Designing a minibinder against a bacterial acyl dehydratase

The starting design is an 81-residue minibinder with four helices, set against strands and neighbouring loops of a bacterial acyl dehydratase.

Target: MPGVWFDDHEVGHVFEFGHATMTKEEIIEFAQKYDPQPFHVDEEAAASGMYGGIIASGWHTVSVCMRMIVENMMGAESGSLGSPGLSEVSWPKPVRPDDTLRIRAEILEKIPSKSKPDRGFWRVRFAAINQHDEEVAIMVPMQYFMRRPTHQG

Starting binder: GFERYSPDEALAEIRRIIARLDELDDDDPEAFRLLTRLLDMSWYFAGRGSPEIFEELASYYARRGIESQALQAAEAARAAQ

Co-folded model of the target and the binder:
């Protein structure tokens, strides 16, 4: 699968990809290990609380998104060199059992490396979108990419 | 947040960030943090900042080759005059 390299797209380019189903079993399993707040693991507590039922840990949602991003942008044939961090991680709406998610990515900035002309950063807004076209998670990393080896030639 | 900055305080902070970014290598973790902050300030002050803020940002982004931000900042500088 072709991945992306620094020069493949322009600022403002939007692409959509991925498909993941957030099952109740997986939501509870993840949260029992990593985020065991009652509304993520205990159906009775969740039903009587502010969310009205089990919702996914935000961290579970982000992890599922990262898998979709790797599979579609950052696989073995990409220029990806990783990321030093994100300027935003947020969860505008809850993720509920059996929600299906996809990624919408928009390139916000391209930042050439100051000292290494064969690479640079994309600042990208990734949104996880549910089956109702609602944004349920937002992640804004600085993502480091090589240029394609023959771009200069 | 940024809403607490007077125009002079915002400009001073932008100049401080740019000066520090000029000193740092791309790989320095502080460079990531400062560039992120500068981009966030650019976005926040769009439509609200003074011409001097946008002139400073436009100059920096242009010499770094951050073309979309350089154009946006230059346009904002003209609109603010």
């Amino acid at each position: 699968m072709p991945g992306v390299w620094f020069d493949d797209h322009e600022v403002g380019h939007v692409f959509e990809f991925g498909h993941a189903t957030m099952t109740k079993e997986e939501i509870i399993e993840f949260a029992q290990k990593y985020d065991p707040q009652p509304f993520h693991v205990d159906e009775e507590a969740a039903a009587s609380g502010m969310y009205g039922g089990i919702i996914a840990s935000g961290w579970h949602t982000v992890s599922v998104c990262m898998r979709m991003i790797v599979e579609n942008m950052m696989g073995a044939e990409s220029g990806s060199l990783g990321s030093p961090g994100l300027s935003e991680v947020s969860w505008p709406k809850p993720v509920r059992p059996d929600d299906t998610l996809r990624i919408r990515a928009e390139i916000l900035e391209k930042i050439p490396s100051k000292s290494k002309p064969d690479r640079g950063f994309w600042r990208v807004r990734f949104a996880a979108i549910n089956q109702h076209d609602e944004e349920v998670a937002i992640m804004v990393p600085m993502q480091y990419f090589m240029r394609r080896p023959t771009h200069q030639g | 947040g940024f809403e607490r900055y007077s125009p002079d305080e915002a400009l001073a902070e932008i100049r401080r960030i740019i000066a520090r970014l000029d000193e740092l290598d791309d790989d320095d973790p502080e460079a990531f943090r400062l560039l992120t902050r500068l981009l966030d300030m650019s976005w926040y002050f769009a439509g609200r900042g003074s011409p001097e803020i946008f002139e400073e940002l436009a100059s920096y982004y242009a010499r770094r080759g951050i073309e979309s931000q350089a154009l946006q900042a230059a346009e904002a500088a003209r609109a603010a005059q």

The end of binder helix 1 and the following loop hold the target's Ser113 to Lys116 loop through polar contacts. Helix 2 lies across target Pro84, Ile111, Arg123 and Met142, while the turn between helices 3 and 4 meets target Val11, Glu109 and Pro112. All structures and binding changes here are computed predictions, not observations. Each round mutates the parent, the best design so far, and is compared with it.

1. Arg64 to Lys, in helix 3, lowers predicted affinity. The arginine hydrogen-bonds to the backbone of target Pro112 and rests against target Lys114. The variant cannot be placed reliably, but lysine's shorter reach and single amino group may make charge alone an inadequate substitute.

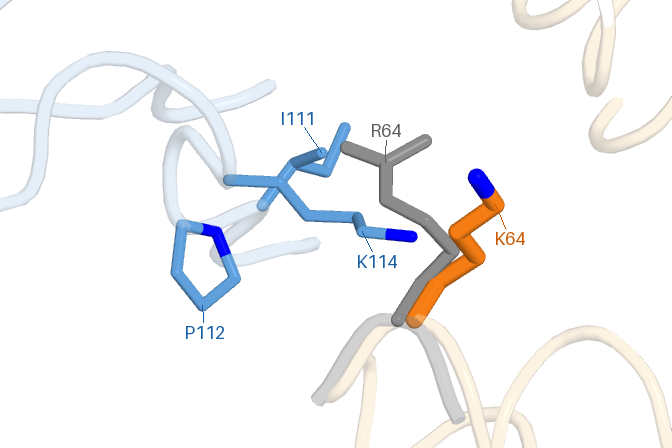
Arg64 to Lys near target Ile111, Pro112 and Lys114, with the old side chain gray, the new one orange and target residues blue. The close-ups each come from a single predicted structure, whose polar contacts are dashed; the text follows the consensus of the predictions, so the two can differ.

2. With Asp27 to Glu in the first loop and Trp43 to Arg in helix 2, predicted affinity rises. The longer acid keeps the salt bridge to target Lys116, adds one to target Arg119 and hydrogen-bonds to target Tyr144. Arg43 replaces a residue with no steady contact and sits near the like-charged target Arg123, which binder Leu39 stops touching. Neither mutation can be credited alone, and both carry forward.

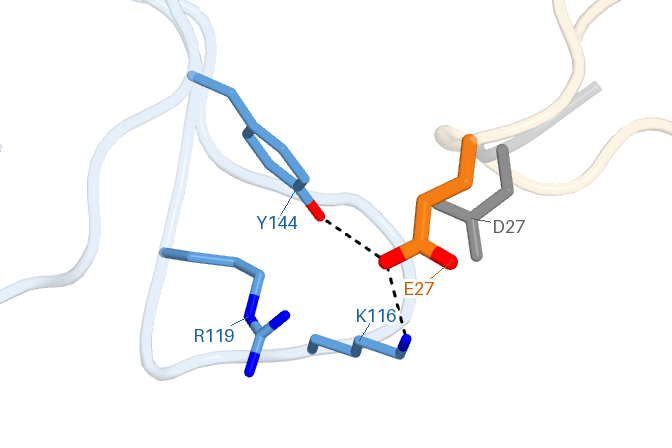
Asp27 to Glu with target Lys116, Arg119 and Tyr144.

3. Asp26 to Trp in the first loop and Leu35 to Trp in helix 2 make predicted affinity much lower. Asp26 hydrogen-bonds to target Ser113 and the backbone of target Lys114 and Ser115, while Leu35 touches target Ile111. The new arrangement is uncertain, though two large rings could crowd these sites.

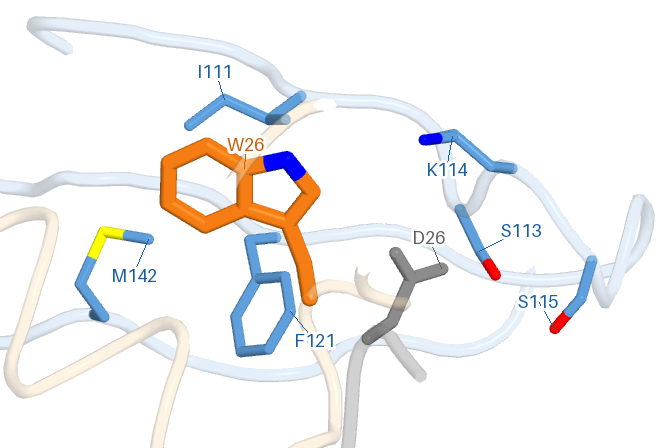
Asp26 to Trp with target Ser113, Lys114 and Ser115.

4. After Leu24 to Glu in the first loop and Arg64 to Asp, predicted affinity falls. Leu24 bonds to target Lys114 through its backbone, and Arg64 donates a hydrogen bond to target Pro112, which aspartate cannot do. No dependable pose emerges, and adding acids near a lysine is evidently not enough.

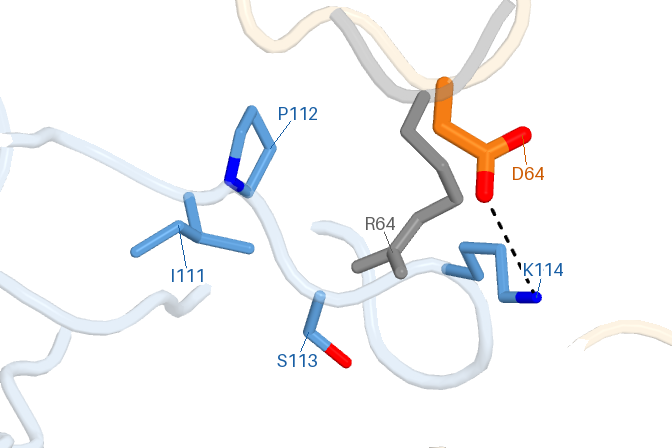
Arg64 to Asp beside target Pro112 and Lys114.

5. Glu27 to Asp, with Asp40 to Ala in helix 2, leaves predicted affinity about level. Position 27 keeps only its bridge to target Lys116, and position 40 loses its bridge to target Arg123. The lost contacts appear dispensable, which cautions against attributing round 2 to glutamate's reach. The parent stays.

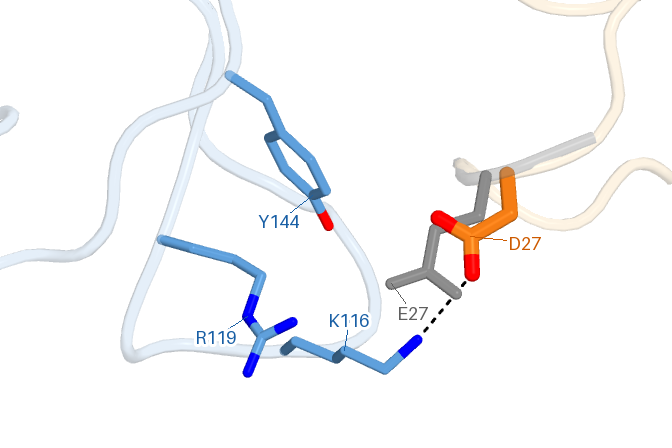
Glu27 to Asp with target Lys116, Arg119 and Tyr144.

6. Asp40 to Arg and Arg43 to Lys produce essentially no change in predicted affinity. A salt bridge and a like-charge encounter, both with target Arg123, disappear, and neither new side chain makes steady contact. The effects may cancel, or both may be small. Neither mutation is kept.

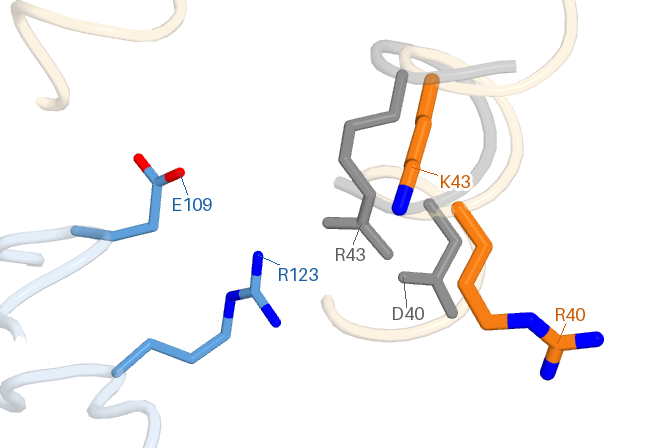
Arg43 to Lys and Asp40 to Arg near target Glu109 and Arg123.

7. Predicted affinity is lower with Asp26 to Tyr. The variant's placement is unresolved, but a bulky phenol probably cannot reproduce the compact carboxylate's hydrogen bonds to the target's Ser113 to Ser115 stretch.

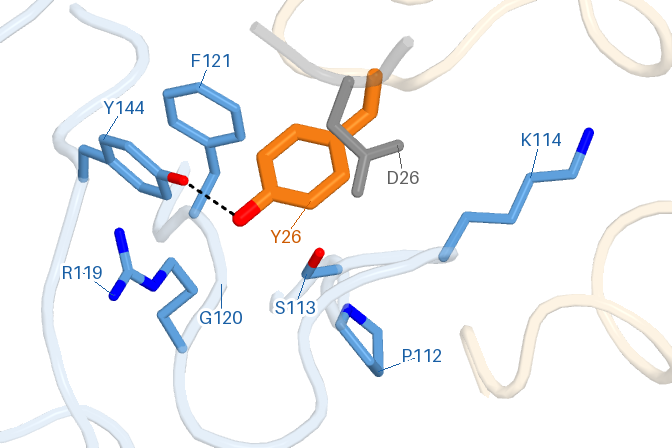
Asp26 to Tyr near target Ser113, Lys114 and Phe121.

8. Gly65 to Leu, in the loop after helix 3, and Gln69 to Val, in helix 4, send predicted affinity sharply down. Gly65 only grazes target Pro112, while Gln69 hydrogen-bonds to target Glu109. No trustworthy pose results. Leucine may strain a turn suited to glycine, and valine has no polar side-chain group, but their effects cannot be separated.

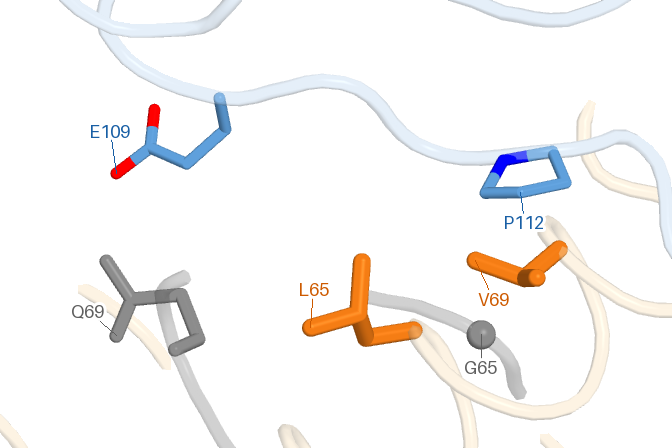
Gln69 to Val and Gly65 to Leu, laid onto the parent's pose, with target Glu109 and Pro112.

9. For Asp26 to Lys with Glu27 to Asp, predicted affinity falls steeply. The parent's two acids engage the target loop carrying Lys114 and Lys116, and the variant has no clear position. Since Asp27 is tolerated in round 5, the likelier cause is Lys26, a positive charge replacing a hydrogen-bond acceptor.

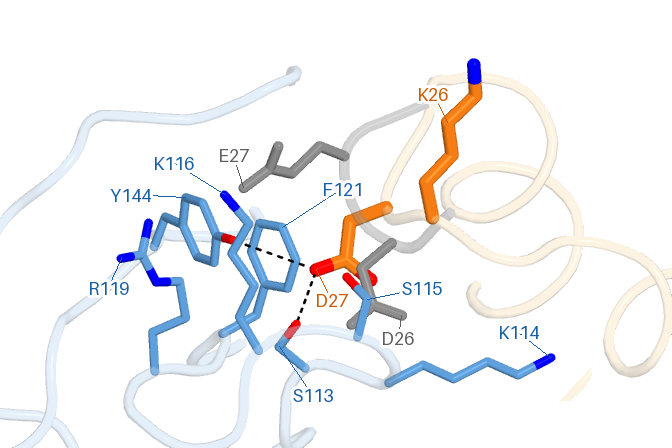
Glu27 to Asp and Asp26 to Lys near target Ser113, Lys114, Lys116 and Arg119.

10. Asp25 to Tyr in the first loop and Phe32 to Trp in helix 2 lower predicted affinity. Asp25 just brushes target Ser115, whereas Phe32 nestles against target Pro84, Gly85, Leu86 and Met142. An indole may be too large there, although the pose is doubtful and the tyrosine could contribute.

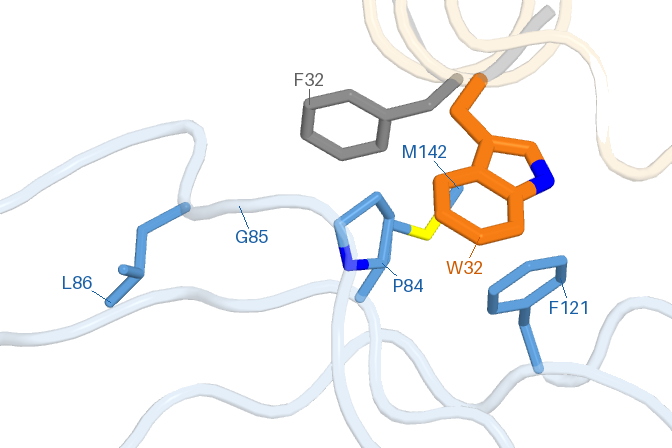
Phe32 to Trp with target Pro84, Gly85, Leu86 and Met142.

11. Predicted affinity falls with Asp22 to Gln in helix 1 and Arg43 to Trp. Position 22 gives up its backbone hydrogen bond to target Lys114 and retains only a glancing contact. Trp43 removes the like charge near target Arg123 but finds no steady partner. The lost bond may matter, though neither mutation is isolated.

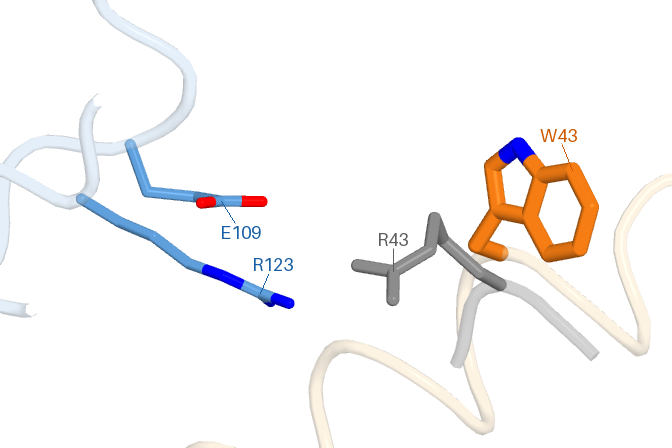
Arg43 to Trp near target Glu109 and Arg123.

12. Glu27 to Ala, with Ile66 to Phe in the loop after helix 3, gives lower predicted affinity. Alanine cannot keep the bonds to target Lys116, Arg119 and Tyr144, and phenylalanine may fit target Ile111 less well than isoleucine does. Without a reliable pose, either explanation remains open.

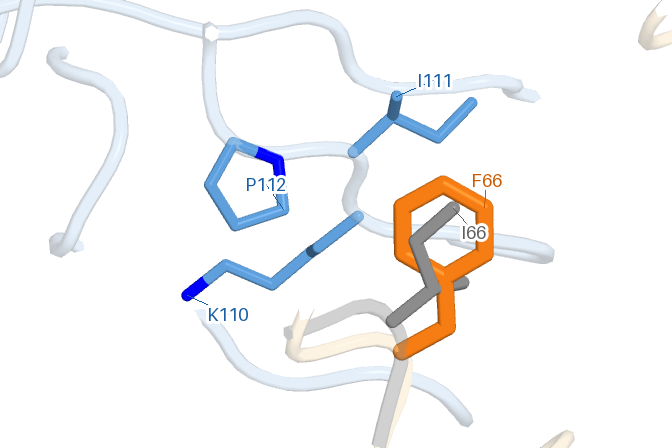
Ile66 to Phe beside target Lys110, Ile111 and Pro112.

13. With Glu23 to Tyr in helix 1 and Ile66 to Met, predicted affinity is lower. Position 23 remains marginal to target Lys114, and methionine still touches target Ile111, but binder Gln69 loses its hydrogen bond to target Glu109. These small contact changes do not clearly explain the result.

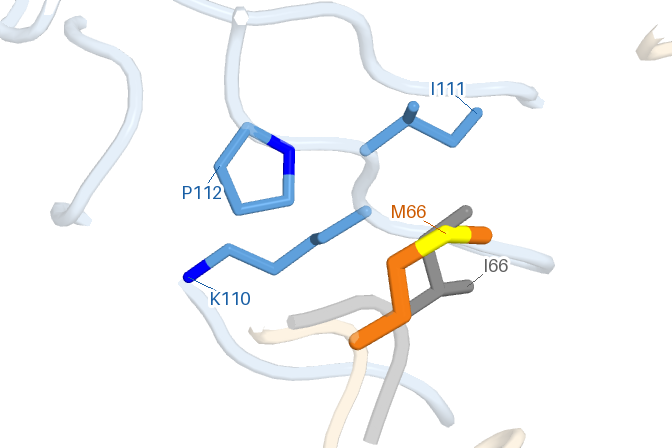
Ile66 to Met beside target Lys110, Ile111 and Pro112.

14. Asp26 to Trp, on its own, lowers predicted affinity. The pose is again uncertain, and every replacement tried here fits a need for aspartate's hydrogen bonds around target Ser113. The fall is smaller than in round 3, suggesting that Trp35 adds its own cost there.

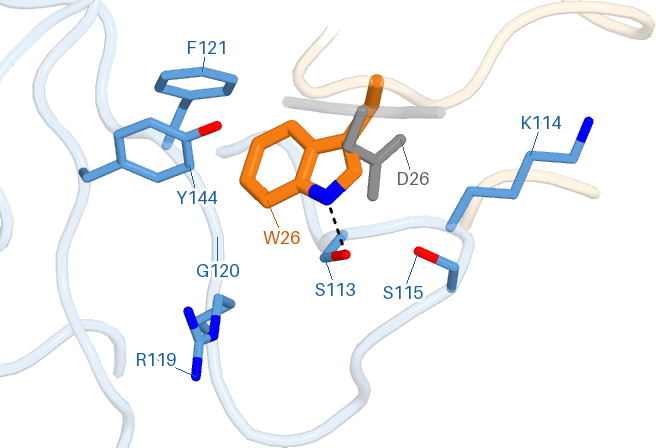
Asp26 to Trp near target Ser113, Lys114, Ser115 and Phe121.

15. With Leu21 to Tyr in helix 1 and Leu39 to Tyr in helix 2, predicted affinity is higher. Tyr21 keeps the backbone bond to target Lys114 and now also leans on it. Tyr39 extends leucine's contact with target Glu109 to target Leu108 and Arg123. Target Arg123 gains a hydrogen bond from binder Thr36 and parts from binder Asp40 and Arg43. Binder Ile66 and Gln69 pick up target Pro112 and Val11 respectively, while binder Leu35 leaves target Ile111. The rings plausibly help by covering the nonpolar stems of long charged side chains, and they enter the parent together.

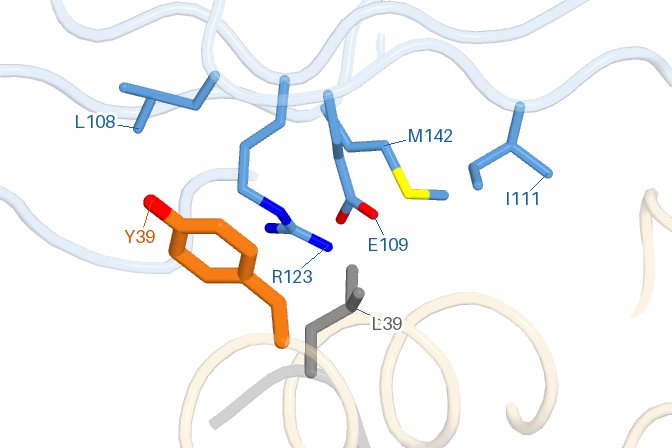
Leu39 to Tyr with target Leu108, Glu109 and Arg123.

16. Gln69 to Thr makes predicted affinity much higher. Glutamine touches target Val11 and Glu109 and bonds to the backbone of target Lys110. Threonine sits against target Val11 and Leu108, hydrogen-bonding to the Leu108 backbone through both its main chain and its hydroxyl. Binder Leu35 and Ile66 regain target Ile111, Ile66 leaves target Pro112, and binder Glu67 meets target Val11. A short polar side chain seems to let the binder close onto the strand edge, using a hydroxyl that the valine of round 8 lacks. The mutation is kept.

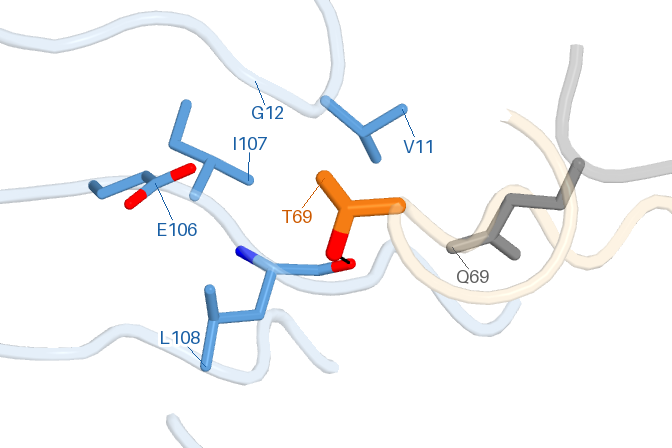
Gln69 to Thr, with the old binder laid onto the new pose, near target Val11, Ile107 and Leu108.

The round 16 design is the best overall, with a confidently modelled interface and far higher predicted affinity than the start. It carries Tyr21, Glu27, Tyr39, Arg43 and Thr69.

Final binder: GFERYSPDEALAEIRRIIARYDELDDEDPEAFRLLTRLYDMSRYFAGRGSPEIFEELASYYARRGIESTALQAAEAARAAQ

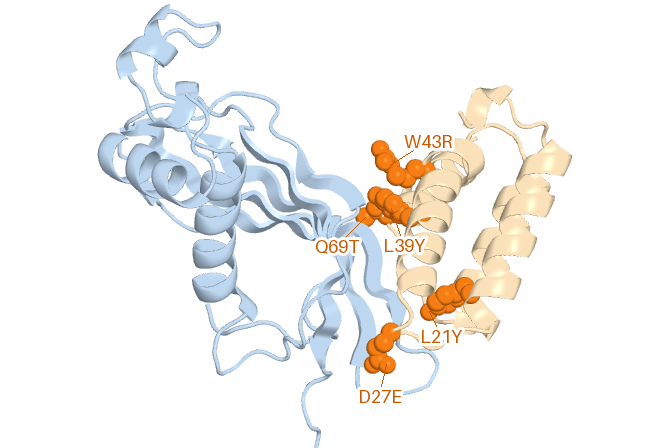
The final complex, with the target pale blue, the binder pale orange and side chains that differ from the start as orange spheres.

The predictions favor a binder that holds both the target's Leu108 to Lys110 strand edge and its Ser113 to Lys116 loop. At the strand, they favor threonine at binder position 69, the clearest single gain, supported by backbone pairing between binder Glu67 and target Lys110. At the loop, they favor Asp26 for hydrogen bonds, an acid of either length at 27 facing target Lys116, and Arg64 reaching the backbone of target Pro112.

Between these sites, binder Phe32, Leu35 and Ile66 provide nonpolar cover for target Pro84, Met142 and Ile111. Tyrosines at 21 and 39 are favored as a pair, while the salt bridge from position 40 appears optional. The predictions argue against aromatic or positive residues at 26 and against lysine at 64. More tentatively, since these mutations come in pairs, they discourage larger rings at 32, 35 and 66 and replacing Gly65.